Substitutions in a minibinder against a CENP-V/GFA domain protein

A tryptophan sits in a loop of the target, a CENP-V/GFA domain-containing protein from Alphaproteobacteria, and all three helices of an 86-residue minibinder meet it. Every structure and every effect on binding described here is computed, and none is measured.

Target sequence: MTELHGECMCGAVTITATPARAALGACHCDMCRRWTSSAYVSFPVEPGYAALGPVKVYGSSDWAERAFCGTCGSVLWYRITLPGKMHGQTQMAAGLFENAGGNALKLELYIDKKPEGYAFAGERRQMTQAEVEAMYAPSDLGDSQ

Starting binder: GRRRRRRRRQEQAEHDANMLFMYFAAELDDPASRKALAEILRLAARLIRKRGFTARDFVAVQDAVEAKDLDRLRAFIRRLRRRLRR

The two are predicted to dock like this:
């Protein structure tokens, strides 16, 4: 995967990151909608990405944080803070990068929470809250979720 | 008020738990382990609302997932059920 360079709205925060997968996800849950006004569209990044500038974080729980630019408020990332193997796993905001880093939208989560008035064009896997919560029991989910 | 903010923080903790468990599920490929993980999530959500599920508990789940150790996952379920009975 090719290293990408992105920046916040005001340019004060710059990010250098490599996608871990060439896939955008969109989360429509209530928290992501309150955070971003619509869906949190993001891609996972390899560890060791760099962020320079006035980054602020909101600890949404004891195991995760949401970051934003301290100057302009631009959404930056969702990051796991739980100690261990998952520590630092990061969903980088796609909007920081030109053309969303060239990544295609592959998955929508919490589709039942998406406002009726808009939709992303095209077809892709979509999961309701119930399907997300049930995905851990394969006999209930199937491969078509 | 202050109680409303605490309730919102608990809801955020539950949401973040769901996100973490999605990562854990991606590490497992057998139905029994995935079923155990789903049960752990249901129990964890109940404990989070009572402030009885912690970051250390998540680390224990993570370790069991990394080891692909169904017996550890099942043992953890038994411990969580006991804690809920208090």
């Amino acid at each position: 995967m090719t290293e990408l360079h992105g920046e916040c709205m005001c340019g004060a925060v710059t990010i250098t990151a490599t996608p871990a997968r060439a896939a955008l996800g969109a989360c429509h849950c209530d928290m992501c909608r309150r955070w971003t006004s619509s869906a949190y569209v993001s891609f996972p990044v390899e560890p060791g990405y760099a962020a320079l500038g006035p980054v602020k974080v909101y600890g949404s729980s004891d195991w995760a944080e949401r970051a934003f630019c301290g100057t302009c408020g631009s959404v930056l990332w969702y990051r796991i803070t739980l100690p261990g193997k998952m520590h630092g796993q990061t969903q980088m905001a796609a909007g920081l990068f030109e053309n969303a880093g060239g990544n295609a939208l592959k998955l929508e989560l919490y589709i039942d929470k998406k406002p009726e008035g808009y939709a992303f064009a095209g077809e892709r896997r979509q999961m309701t809250q119930a399907e997300v919560e049930a995905m851990y029991a394969p006999s209930d989910l199937g491969d078509s979720q | 008020g202050r109680r409303r903010r605490r309730r919102r923080r608990q809801e955020q903790a539950e949401h973040d738990a769901n996100m973490l468990f999605m990562y854990f599920a991606a590490e497992l490929d057998d139905p029994a382990s995935r079923k155990a993980l789903a049960e752990i999530l249901r129990l964890a959500a109940r404990l989070i609302r009572k402030r009885g599920f912690t970051a250390r508990d998540f680390v224990a789940v993570q370790d069991a997932v990394e080891a692909k150790d169904l017996d550890r996952l099942r043992a953890f379920i038994r411990r969580l059920r006991r804690r809920l009975r208090r």

The tryptophan is target W63. Binder helix 1 supplies most of the interface, from polar contacts at target S60 and S61 to nonpolar ones at target I80 and M86. Helix 2 reaches target Y136, and helix 3 follows the target loop from L82 to M86. All substitutions are in the binder.

The first round makes F21Y/Q62E, and predicted binding is reduced. F21 in helix 1 originally rests on target Y136, while Q62 in helix 3 hydrogen-bonds to the backbone of target P83, K85 and M86. Glutamate lacks the amide's hydrogen-bond donor, a possible cost, but the variant cannot be placed reliably and either substitution could be responsible.

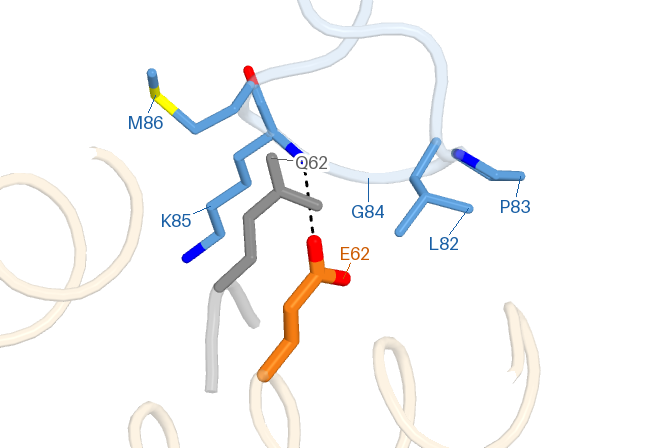
Q62E beside target residues L82 to M86, with the old side chain gray, the new one orange and the target residues blue. Each close-up shows one of several predicted models, with close polar atoms joined by dashes; only those that persist from model to model count as bonds in the text.

With V59F, predicted binding is essentially unchanged. The valine, in helix 3, lies against target L82 and P83. The new complex is too uncertain to show where the larger ring goes, and the starting design remains the running best.

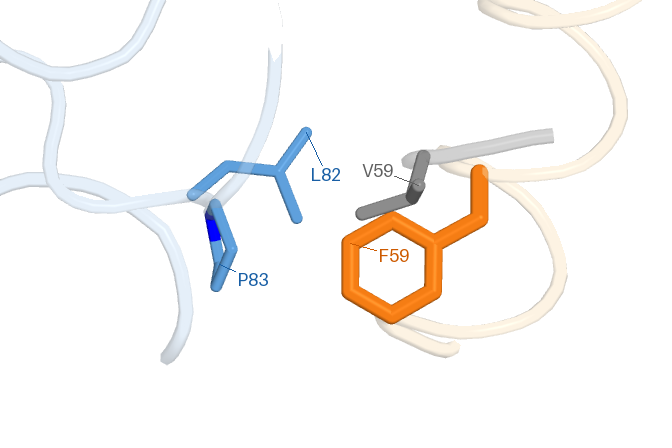
V59F with target L82 and P83.

N18D/L20R, in helix 1, ranks worse. N18 hydrogen-bonds to target Y110, and L20 nestles among target W63, I80 and L82. A charge would plausibly suit those nonpolar neighbours badly, although no dependable structure emerges and the aspartate may also contribute.

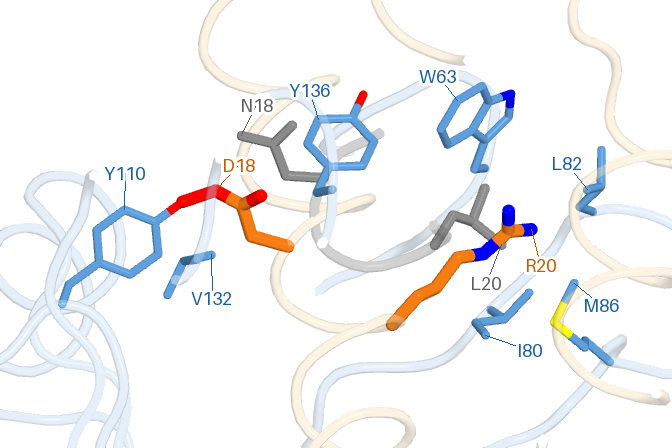
N18D/L20R with target W63, I80, L82 and Y110.

F58L gives a far better predicted binder and becomes the running best. Leucine at this helix 3 position touches target W63 and L82, just as phenylalanine does. Elsewhere, binder L20 trades target W63 for M86, binder F21 gains target M135, and binder Y23 gains target Q89. The smaller side chain may let the helices settle more comfortably against the target.

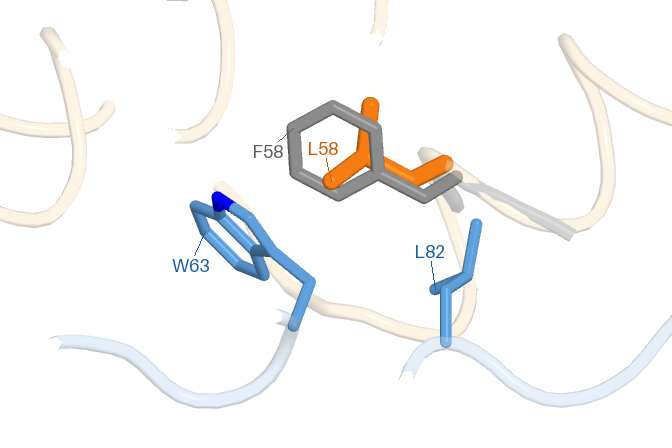
F58L with target W63 and L82.

A26N/Q62Y scores far below the running best. In helix 1, alanine has no steady partner and asparagine only grazes target M135. Tyrosine still touches target K85 and M86 but makes none of glutamine's backbone hydrogen bonds. Their loss is a likely cause, though the two substitutions are not separated.

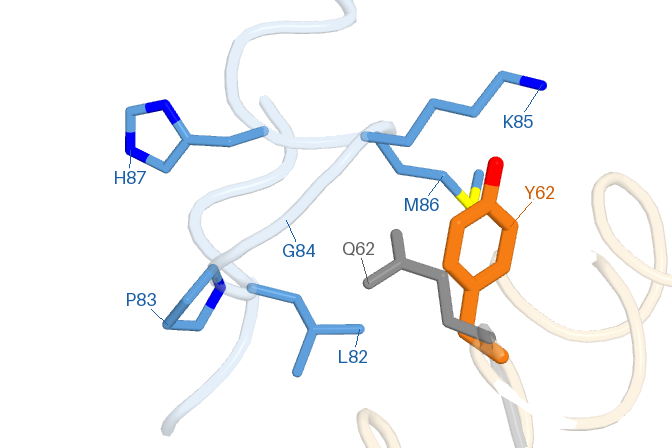
Q62Y beside target residues L82 to H87.

Predicted binding is greatly reduced by R8W/V59F. In helix 1, tryptophan removes a positive charge near target R34 and lies against target D30, M31 and R34, while binder F59 covers target L82 and P83. These contacts look helpful, but hydrogen bonds from binder Y23 to target Q91 and from binder Q62 to the target K85 backbone disappear. The added bulk may disturb the wider fit.

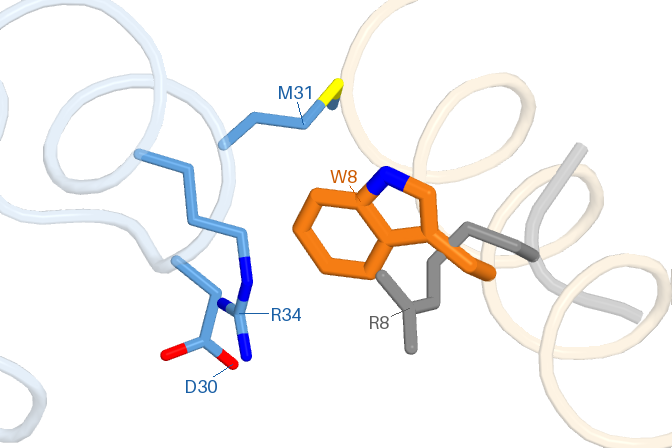
R8W with target D30, M31 and R34.

R34Q, in binder helix 2, is a poorer predicted binder. Both side chains merely brush target M135 and A137, so the local contacts do not explain the result. Binder Y23 does lose its packing against target I80 and Q89, suggesting an indirect effect.

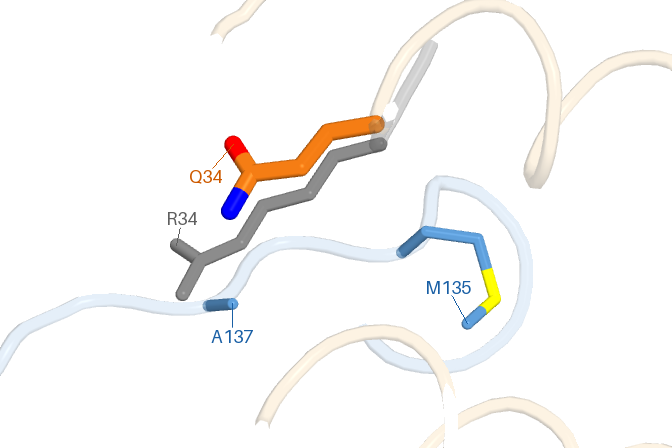
Binder R34Q with target M135 and A137.

The next round, F21Y/M22F, ranks far worse. In helix 1 of the running best, F21 meets target M135 and M22 fits against target L109, M127 and V132. A rigid ring might not fit where flexible methionine does, but the variant's placement is uncertain. F21Y has now appeared in two unfavorable pairs without being tested alone.

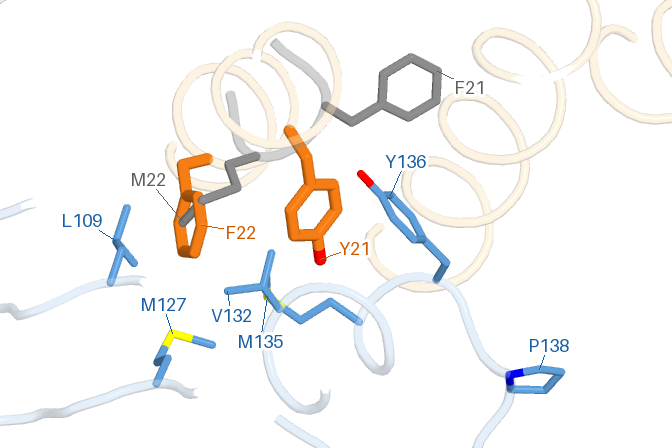
F21Y/M22F with target L109, M127, V132 and M135.

A26R improves predicted binding and is carried forward with F58L. The contacts offer no explanation: where alanine has no stable contact, arginine brings a like charge close to target R21, and binder M19 loses its contact with target L109.

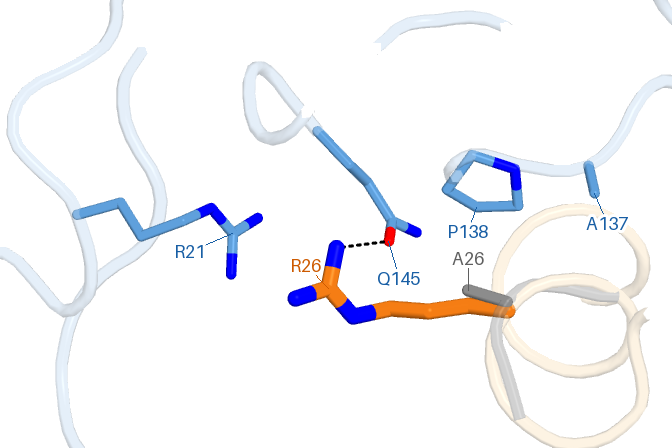
A26R with target R21, A137, P138 and Q145.

F24T/R34K is a far poorer predicted binder. F24 in helix 1 presses against target M86, which the small, polar threonine scarcely reaches. Lysine gives up the arginine's contact with target A137, and binder Y23 also parts from target M86. Thinner nonpolar packing around that methionine could account for some of the drop, but both substitutions remove contacts.

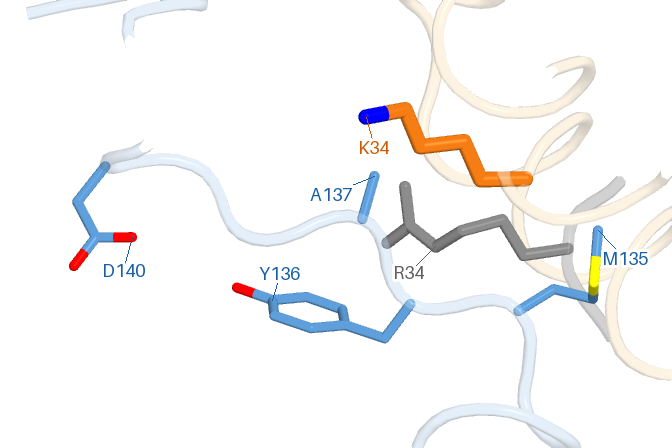
Binder R34K with target M135, Y136, A137 and D140.

E14V/Y23L scores above the running best, and both helix 1 substitutions are kept. Position 14 has no steady target contact before or after. Leucine preserves tyrosine's packing against target I80, M86 and Q89 while giving up the hydrogen bond to target Q91, and binder N18 gains one to target E133. A compact nonpolar side chain appears sufficient at position 23, although the gain cannot be assigned to either change.

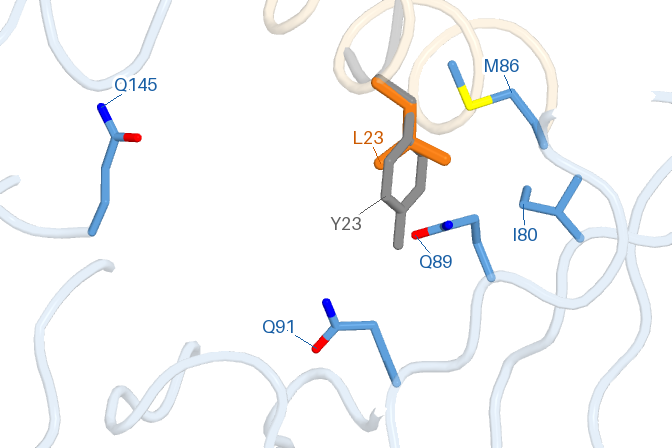
Y23L with target I80, M86, Q89 and Q91.

H15Q, in helix 1, ranks about level with the running best and is not kept. Glutamine retains histidine's contacts with target M31 and Y110, loses target C29, and adds a hydrogen bond to target Y110. Meanwhile, binder N18 loses its bond to target E133 and binder M19 leaves target Y110, so gains and losses may cancel.

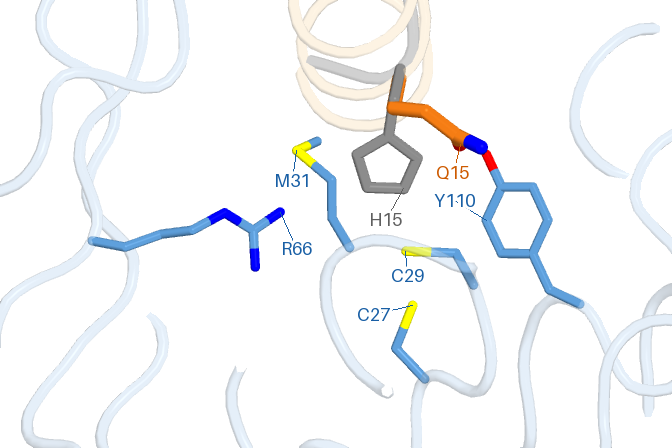
H15Q with target C29, M31 and Y110.

T54M/Q62Y sharply reduces predicted binding. Position 54, in a binder loop, only skims target W63 with either residue. Tyrosine again forfeits the backbone hydrogen bonds, now touching only target M86, and the salt bridge from binder E27 to target K85 is lost. Two large drops with different companions point toward Q62Y without isolating it.

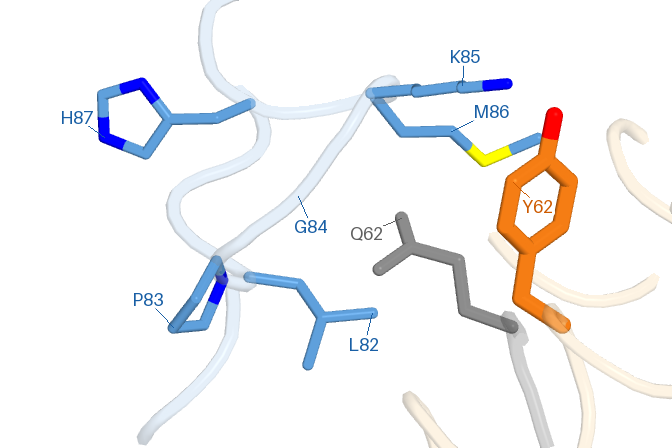
Q62Y with the target loop from L82 to H87.

A45R leaves predicted binding about the same and is set aside. Alanine in helix 2 has no lasting contact, whereas arginine reaches target E133 and forms a salt bridge. The attraction may only just repay the cost of desolvating the charges and ordering a long side chain.

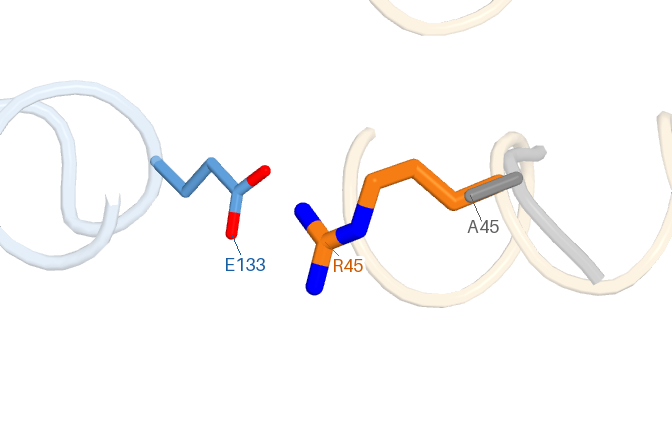
A45R with target E133.

L20Y/F24P ranks far worse. Beforehand, binder L20 contacts target I80 and M86, and binder F24 shares that methionine. No reliable arrangement is found afterward. Proline could distort helix 1, and tyrosine could crowd the space that leucine fills.

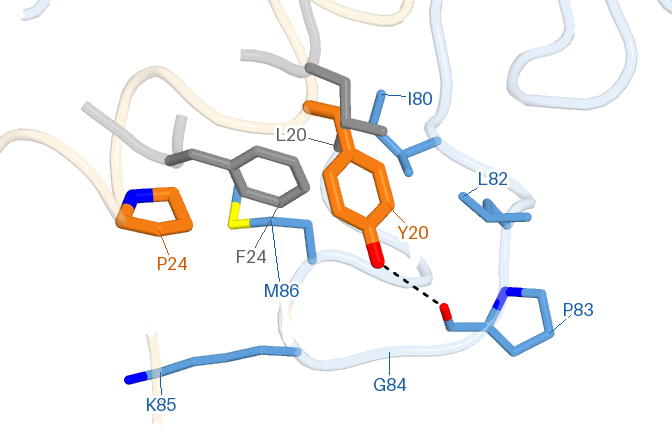
L20Y/F24P with target I80 and L82 to M86.

T54S scores about the same as the running best and is not adopted. Serine, like threonine, makes only glancing contact with target W63, suggesting that the methyl group at this loop position matters little.

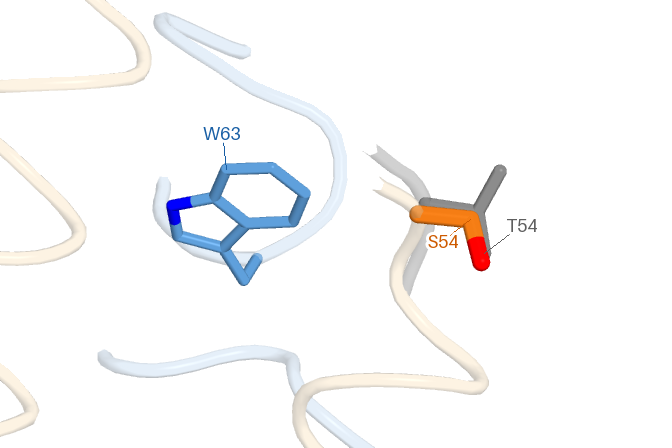
T54S with target W63.

The best design overall carries E14V/Y23L/A26R/F58L. It is a far better predicted binder than the starting design, and its interface is modelled with confidence.

Final binder: GRRRRRRRRQEQAVHDANMLFMLFARELDDPASRKALAEILRLAARLIRKRGFTARDLVAVQDAVEAKDLDRLRAFIRRLRRRLRR

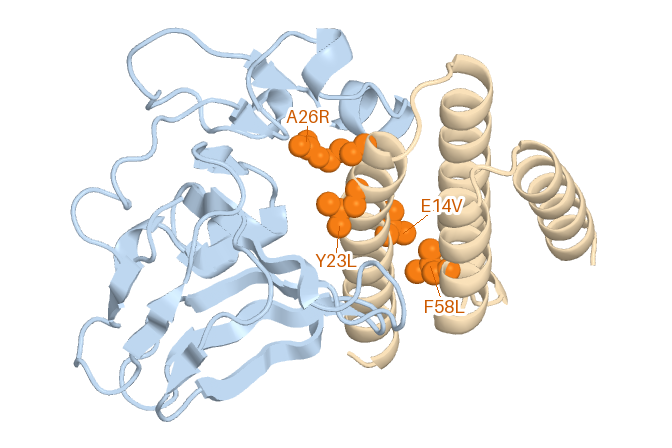
The whole final complex, with the target pale blue, the binder pale orange and the side chains of E14V/Y23L/A26R/F58L as orange spheres.

The predictions favor moderately sized nonpolar side chains against target W63, I80, L82 and M86. The clearest evidence is leucine in place of phenylalanine at binder position 58. Binder L20, L23 and F24 cover target M86, while the flexible binder M19 and M22 meet target L109. Arginine is favored over alanine at binder position 26 and over glutamine at 34, for reasons that remain unclear, although binder R34 pairs with target D140 in the final model.

Around this packing, the favored design keeps specific polar partners: binder Q12 for target Y58, binder D16 for target S60, S61 and Y78, binder N18 for target Y110 and E133, binder E27 for target K85, and the amide of binder Q62 for the target loop backbone. The remaining cautions come from paired substitutions and are therefore tentative. They argue against tyrosine or glutamate at binder position 62, charge or extra bulk at 20, larger side chains at 21 and 22, tryptophan at 8, and threonine or proline at 24.